Designing a minibinder against a cyclophilin-like domain from Ramlibacter albus

A tryptophan in a surface loop is the landmark of this site on the cyclophilin-like domain-containing protein from Ramlibacter albus. Around it lie tyrosines, aliphatic side chains and several charged residues. All structures and outcomes here are computed by a model, with nothing measured at the bench.

Target sequence, possibly one domain of the full protein: MKIVIEIDGKPIAATLDDTTMGREFAAMLPLTLTLTDYGNMEKVAELPRKLAPRDAPRGADPDIGDIAYYPAWGKVRIFYKDLGYLDGLVKLGSIDASIAPLQVPGPLRVVIKRLEPAR

Starting binder, 72 residues: PSVEEAKEISRTIIETSEILIDIVDGMINEIQEKSGMEDEEAQKILKKLVILAVKLHNMRWKAEIALEDLNQ

Here is the predicted structure of the unmutated complex.
Amino acid sequence: MKIVIEIDGKPIAATLDDTTMGREFAAMLPLTLTLTDYGNMEKVAELPRKLAPRDAPRGADPDIGDIAYYPAWGKVRIFYKDLGYLDGLVKLGSIDASIAPLQVPGPLRVVIKRLEPAR
Amino acid sequence: PSVEEAKEISRTIIETSEILIDIVDGMINEIQEKSGMEDEEAQKILKKLVILAVKLHNMRWKAEIALEDLNQ
């Protein structure tokens, strides 16, 4: 599923994976979030409600530009540095464009929405 | 251990994890504020602290699940 992350009205293209968690995240859109830096490795935000996996996720090794969720933390995450394998991480999708706008230090207010015309 | 002792162990893990998460978050914030992304030594420390924070949140969450199961 194609989505857009808008930073100050400037769109960044991304794609959500066709997985149960990716579809549940998509069902929450549109979202207005404030992304903040965590350890200069990633942008993070709390979701308005937790995504609940049926089973505990084993983990993932996210690439730079990946969008993921931590059920234990209740936060969506966008990685701009490599952290290696992380237990309990669920991949949701990835950024399709340059991640440079997300690497700007400090809080970013974003709107995340589906890339489809209104029905 | 009794059901009540198992519940208390789970609560202790939750409480301890919360304290450690607060400490680790404080360390991350201080280092992140005082260093730039070009500071390779600071970035190595931050990476370790972020990974530690992940492990603490996982530990807390597993203890919360165990406590819920014991309440059945």

That tryptophan, target Trp73, meets Ala53 and His57 on the binder's second helix. The first helix lies against target Tyr38 and the backbone of residues 37 to 40. Every substitution below is in the binder and is compared with the reference, meaning the best design so far.

Round 1 makes Gln43Met in the second helix, where the glutamine hydrogen-bonds to target Lys81. Predicted binding is improved, and Met43 joins the reference. The methionine rests against target Asn40, Met41 and Lys81. Its wider nonpolar contact probably outweighs an exposed hydrogen bond, for which water competes.

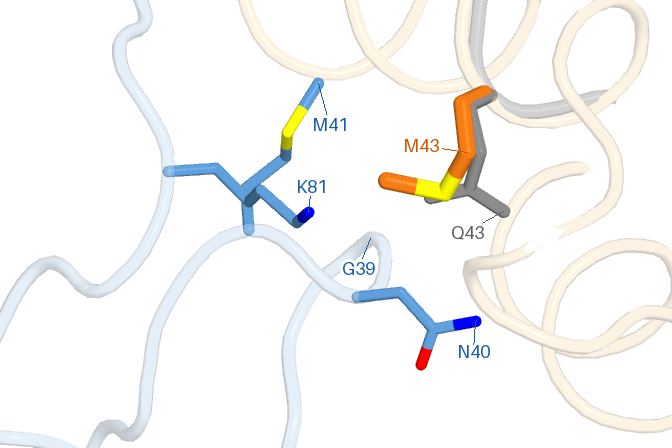
Gln43Met beside target Gly39, Asn40, Met41 and Lys81, with the old side chain gray, the new one orange and target residues blue. In every panel, a dashed line is a polar contact in that particular model; the discussion ignores those that don't recur across predictions.

Round 2 tries Met37Ile in the loop between the helices, where the methionine leans on target Tyr80. Predicted binding is essentially unchanged, so the reference stands. Isoleucine touches target Asn40 and Lys81 instead, apparently an even trade.

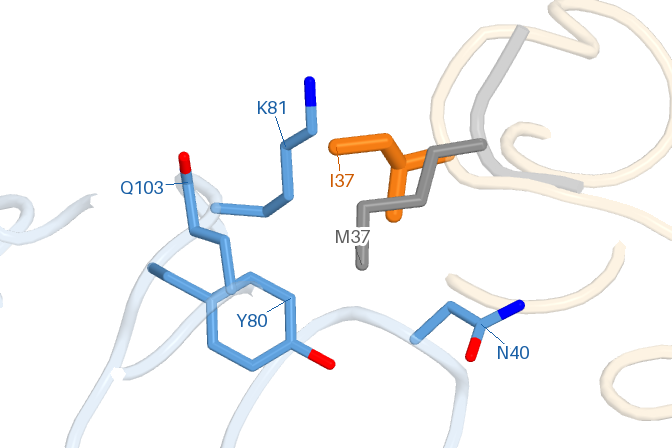
Met37Ile with target Asn40, Tyr80, Lys81 and Gln103.

Round 3 tests Leu46Phe, at a second-helix position lying over target Gly39 and Asn40. The substitution is predicted to be harmful and is dropped. The ring keeps both contacts and reaches target Met41, but binder Lys47 loses its own contact with that methionine. A rigid ring may crowd this stretch of the interface.

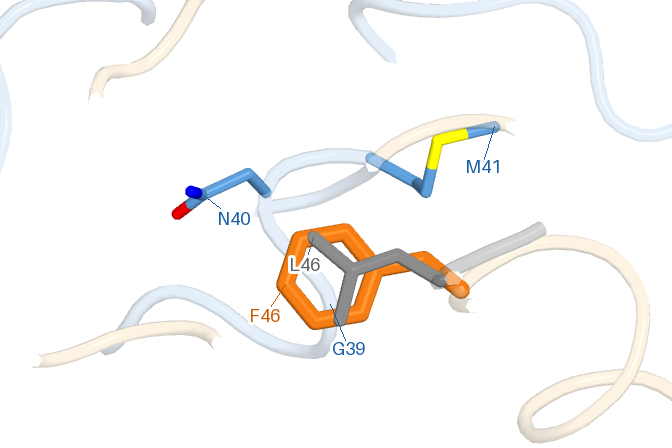
Leu46Phe with target Gly39, Asn40 and Met41.

Round 4 combines Leu46Asn + Ile51Ala. The leucine covers target Gly39 and Asn40, while the isoleucine only grazes target Leu83 and Leu86. By the model, this design is less likely to bind, and it is set aside. Asn46 hydrogen-bonds to the backbone of target Gly39 but leaves Asn40, and Ala51 makes no lasting contact. Both remove nonpolar surface, so either could be responsible.

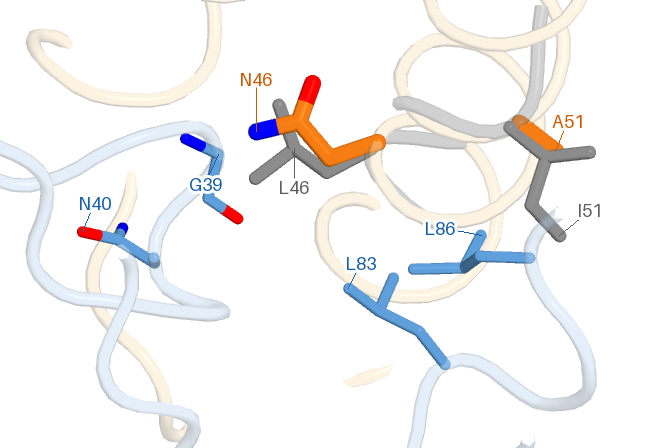
Leu46Asn + Ile51Ala with target Gly39, Asn40, Leu83 and Leu86.

Round 5 introduces Val50Met, where the valine sits between target Tyr38 and Leu83. The change is predicted to be harmless but no gain, and valine stays. Methionine adds target Gly39, Met41 and Glu42, while binder Ala53 loses touch with target Tyr38 and Trp73. The longer chain seems to gain contacts at its neighbors' expense.

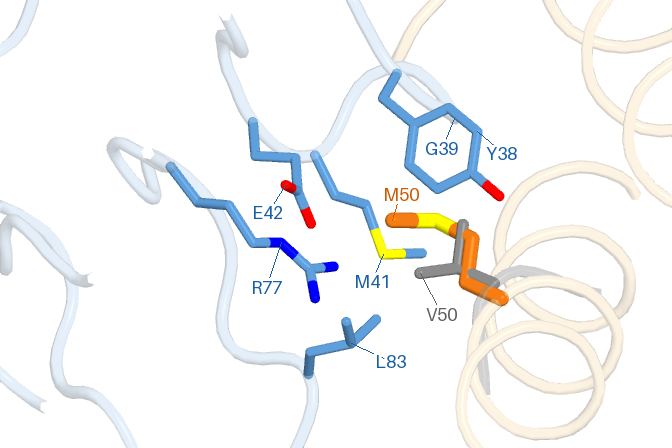
Val50Met with target Tyr38, Gly39, Met41, Glu42, Arg77 and Leu83.

Round 6 makes Val54Tyr + Trp61Tyr along the second helix. The valine touches target Tyr70, Trp73 and Leu86, and the tryptophan lies on target Ala56, Pro71 and Ala72. Predicted binding is greatly improved, and both substitutions enter the reference. Tyr54 keeps the valine's contacts and extends to target Glu42 and Arg77, hydrogen-bonding to each. Tyr61 retains target Pro71 and Ala72. Tyrosine plausibly suits position 54 because its ring fills a partly aromatic recess while its hydroxyl meets charged partners. Neither substitution is tested alone, however, so the gain belongs to the pair.

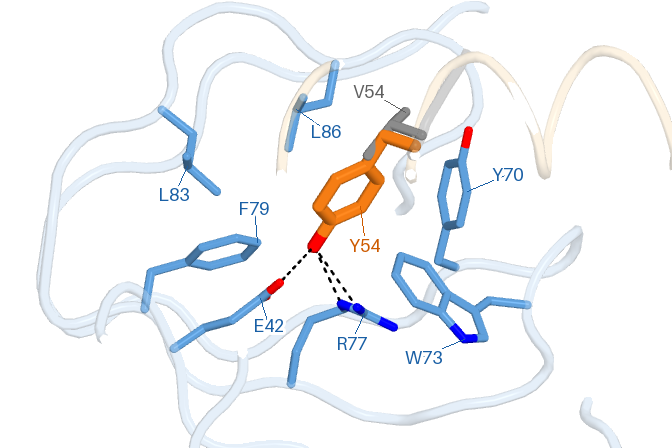
Val54Tyr with target Glu42, Tyr70, Trp73, Arg77, Phe79, Leu83 and Leu86.

Round 7 pairs Asp25Pro + Tyr61His. The aspartate, in the first helix, hydrogen-bonds to target Tyr38, and the tyrosine rests on target Pro71 and Ala72. Predicted binding is reduced, and neither is kept. Both new residues lack steady contact with the target. Proline may also distort the helix, since it has no backbone amide hydrogen, but the two effects cannot be separated.

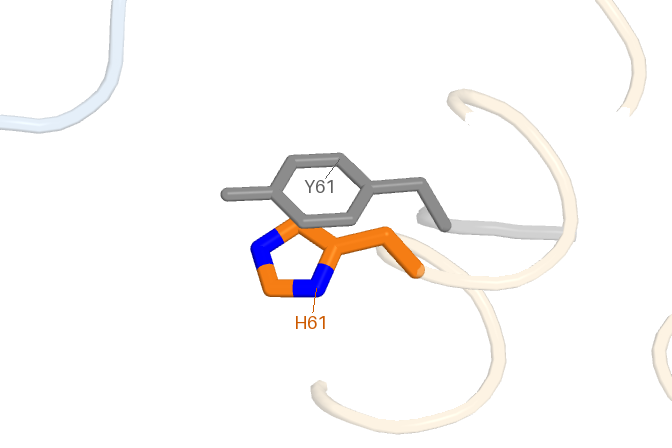
Tyr61His, with the old binder overlaid on the new pose and no target residue near enough to draw.

Round 8 shortens a first-helix side chain with Gln32Asn. The glutamine hydrogen-bonds to the backbone of target Asp37, Gly39 and Asn40. The model makes this variant less likely to bind, so glutamine remains. Asparagine bonds only to target Asn40. It carries the same amide, but with one methylene fewer it probably cannot reach all three partners.

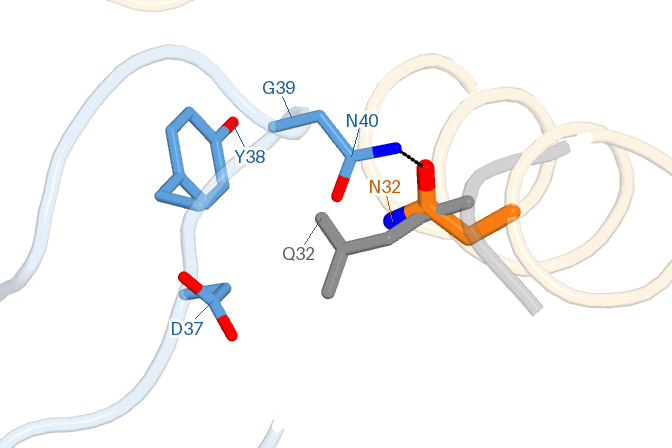
Gln32Asn with target Asp37, Tyr38, Gly39 and Asn40.

Round 9 reverses a charge with Lys47Glu. The lysine lies along target Met41 and Leu83 and hydrogen-bonds to the backbone of target Asp82. This is predicted to be harmful and is not carried forward. Glutamate keeps only the contact with target Met41. It cannot donate a hydrogen bond to a backbone carbonyl, and its charge is likely unwelcome near an aspartate.

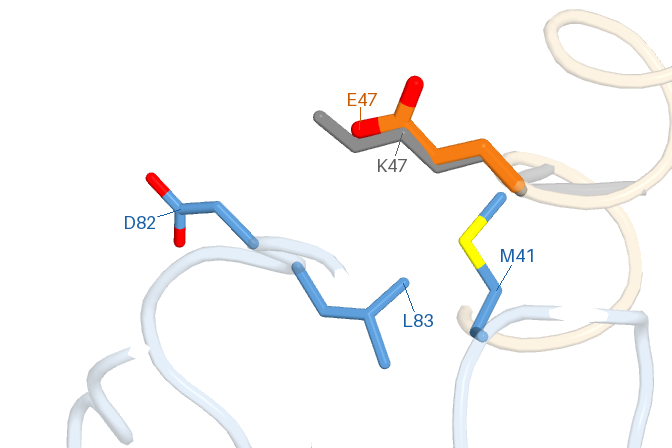
Lys47Glu with target Met41, Asp82 and Leu83.

Round 10 applies Ala53Leu + Tyr61Leu. The alanine fits against target Tyr38 and Trp73, and the tyrosine covers target Pro71 and Ala72. Predicted binding is sharply reduced, and the pair is discarded. Leu53 touches the same two rings, but binder Tyr54 loses contact with target Trp73, and Leu61 holds only target Ala72. Crowding at 53, the missing ring at 61, or both could explain the drop.

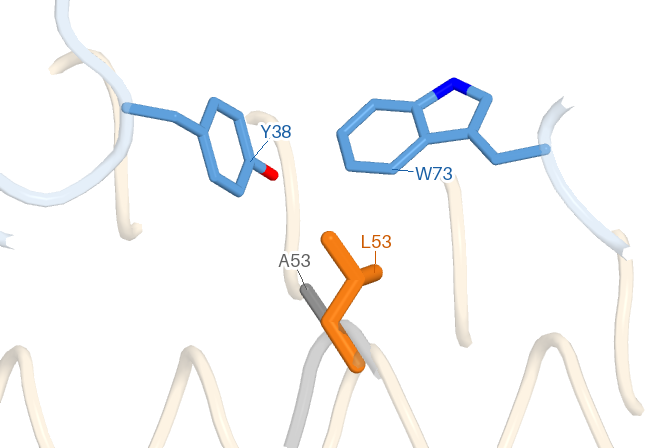
Ala53Leu with target Tyr38 and Trp73.

Round 11 tries Met37Gln, with the loop methionine now touching target Asn40 and Tyr80. Predicted binding stays about level, and methionine is retained. Glutamine keeps target Asn40 and exchanges the tyrosine contact for a hydrogen bond to the backbone of target Gln103. This position appears to accept polar and nonpolar side chains alike.

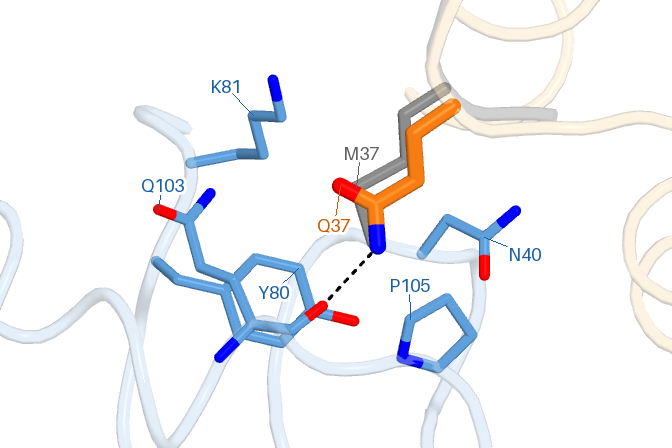
Met37Gln with target Asn40, Tyr80, Lys81, Gln103 and Pro105.

Round 12 brings in Ile28Trp + Ser35Tyr. The isoleucine, in the first helix, presses on target Tyr38, while the loop serine just brushes target Asn40. The design is far less likely to bind, by the model, and is dropped. Trp28 meets target Gly39 in place of Tyr38, and Tyr35 finds no stable partner. Binder Asp25 and Gln32 also lose their hydrogen bonds to target Tyr38 and Asp37, respectively, suggesting that the added bulk displaces the first helix.

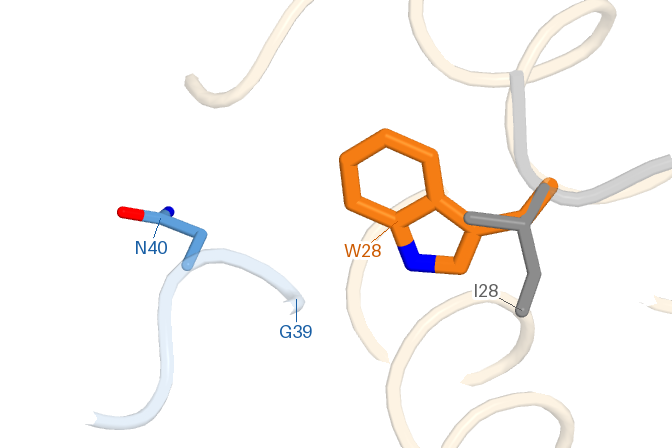
Ile28Trp with target Gly39 and Asn40, the old binder overlaid on the new pose.

Round 13 tests Asp25Tyr + Tyr61Arg, replacing the aspartate bonded to target Tyr38 and the ring on target Pro71 and Ala72. Together they are predicted to be very harmful, and the reference is unaltered. Tyr25 touches target Tyr38 without the hydrogen bond, Arg61 keeps only target Ala72, and binder Arg60 loses its bond to that alanine's backbone. A new salt bridge from binder Lys62 to target Asp87 does not make up the difference. Either substitution could account for the loss.

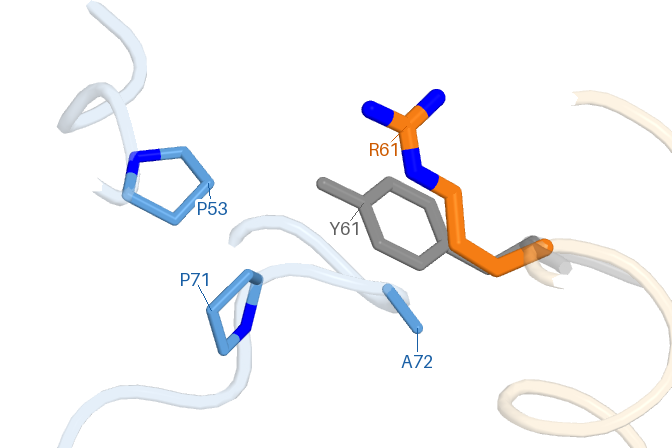
Tyr61Arg with target Pro53, Pro71 and Ala72.

Round 14 makes Asn58Lys in the second helix, where the asparagine has only glancing contact with target Tyr70, Ala72 and Asp87. By the model, the variant is more likely to bind, and it becomes the reference. Lysine lies against target Asp87 and forms a salt bridge with it. Firmer contact with this loop is the likely benefit, whether it comes from the charge or the hydrocarbon chain.

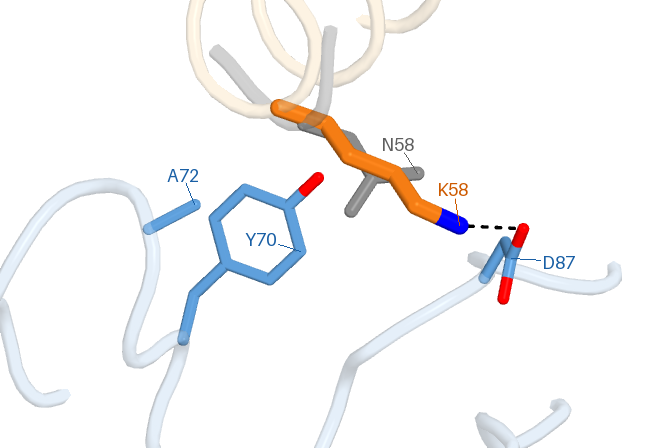
Asn58Lys with target Tyr70, Ala72 and Asp87.

Round 15 repeats Met37Ile on this reference, in which the methionine touches target Asn40, Tyr80 and Gln103. Predicted binding is again about the same, so methionine stays. Isoleucine swaps target Tyr80 for Lys81 and keeps the other two, consistent with a tolerant edge position.

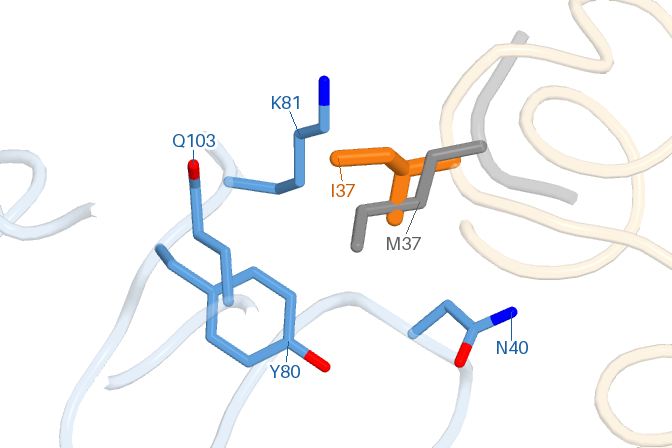
Met37Ile with target Asn40, Tyr80, Lys81 and Gln103.

Round 16 tries Lys58Leu, replacing the lysine that pairs with target Asp87. The substitution is predicted to be harmless, without any advantage, and lysine is kept. Leucine still rests on target Asp87, and binder His57 gains contact with target Ala72. The salt bridge therefore seems dispensable. What lysine and leucine share, and asparagine lacks, is a substantial nonpolar surface to lay against the loop.

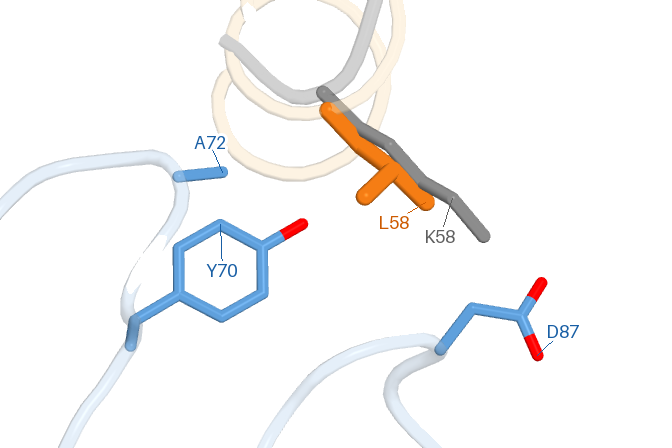
Lys58Leu with target Tyr70, Ala72 and Asp87.

Round 17 combines Gln32Phe + Val50Leu. The glutamine bonds to the backbone of target Asp37, Gly39 and Asn40, and the valine touches target Tyr38 and Leu83. Predicted binding is greatly reduced, and neither is adopted. Phe32 merely leans on target Asn40, while Leu50 adds target Gly39 and Met41. Losing the backbone bonds is a plausible cause, given round 8, though leucine is not tested alone and may contribute.

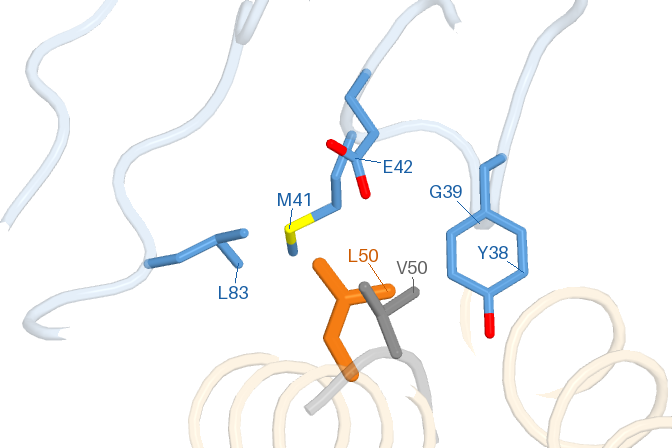
Val50Leu with target Tyr38, Gly39, Met41, Glu42 and Leu83.

Round 18 revisits Met37Gln, where the methionine contacts target Asn40, Tyr80 and Gln103. Predicted binding is effectively unchanged, and the reference holds. Glutamine again touches target Asn40 and bonds to the backbone of target Gln103, which seems to be worth about as much as the methionine's packing.

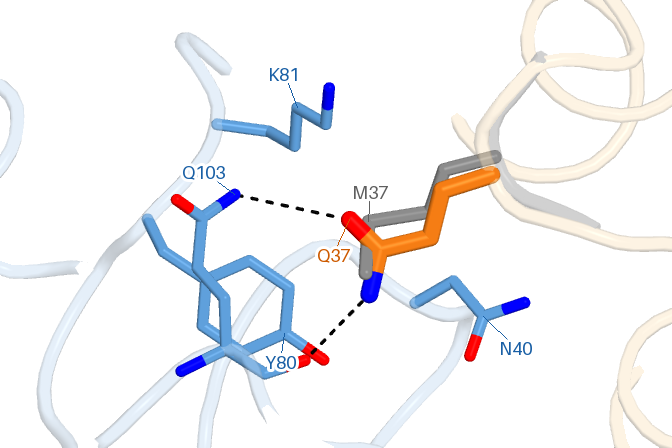
Met37Gln with target Asn40, Tyr80, Lys81 and Gln103.

The best design overall is the one from round 14, carrying Gln43Met + Val54Tyr + Asn58Lys + Trp61Tyr. It is predicted to bind far better than the starting binder, and the model is confident in its interface.

Its sequence is: PSVEEAKEISRTIIETSEILIDIVDGMINEIQEKSGMEDEEAMKILKKLVILAYKLHKMRYKAEIALEDLNQ

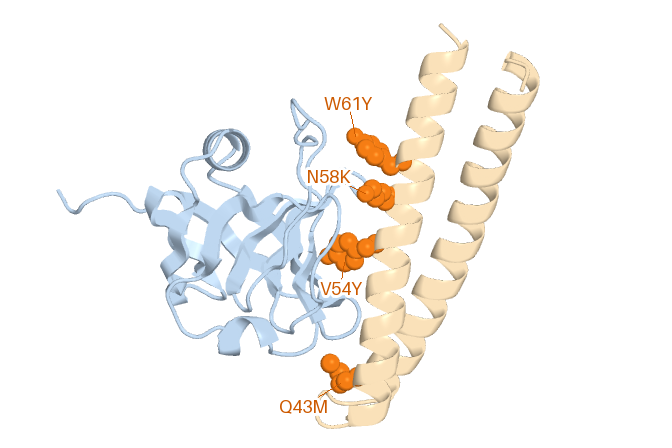
The whole final complex, with the target pale blue, the binder pale orange and side chains that differ from the start as orange spheres.

Against this target, the predictions favor a second helix that combines nonpolar contact with a few well-placed polar groups. Its largest gain comes from two tyrosines together, binder Tyr54 reaching past target Tyr70 and Trp73 to Glu42 and Arg77, and binder Tyr61 resting by target Ala72. Methionine suits binder position 43, against target Asn40, Met41 and Lys81. Binder Lys47 supplies both a long chain for target Leu83 and a donor for the Asp82 backbone. At binder position 58, lysine and leucine serve about equally against target Asp87.

On the first helix, the predictions favor Gln32, whose amide reaches the target backbone at Asp37, Gly39 and Asn40. Keeping binder Asp25, Ile28 and Ala53 around target Tyr38 also looks prudent, although the evidence for these, as for Tyr61, comes only from paired substitutions. Binder position 37 accepts methionine, isoleucine or glutamine, and position 50 accepts valine or methionine. The predictions disfavor a shorter amide at 32, an acid at 47 and phenylalanine in place of Leu46, and they give no support to bulk that adds contacts while displacing those of its neighbors.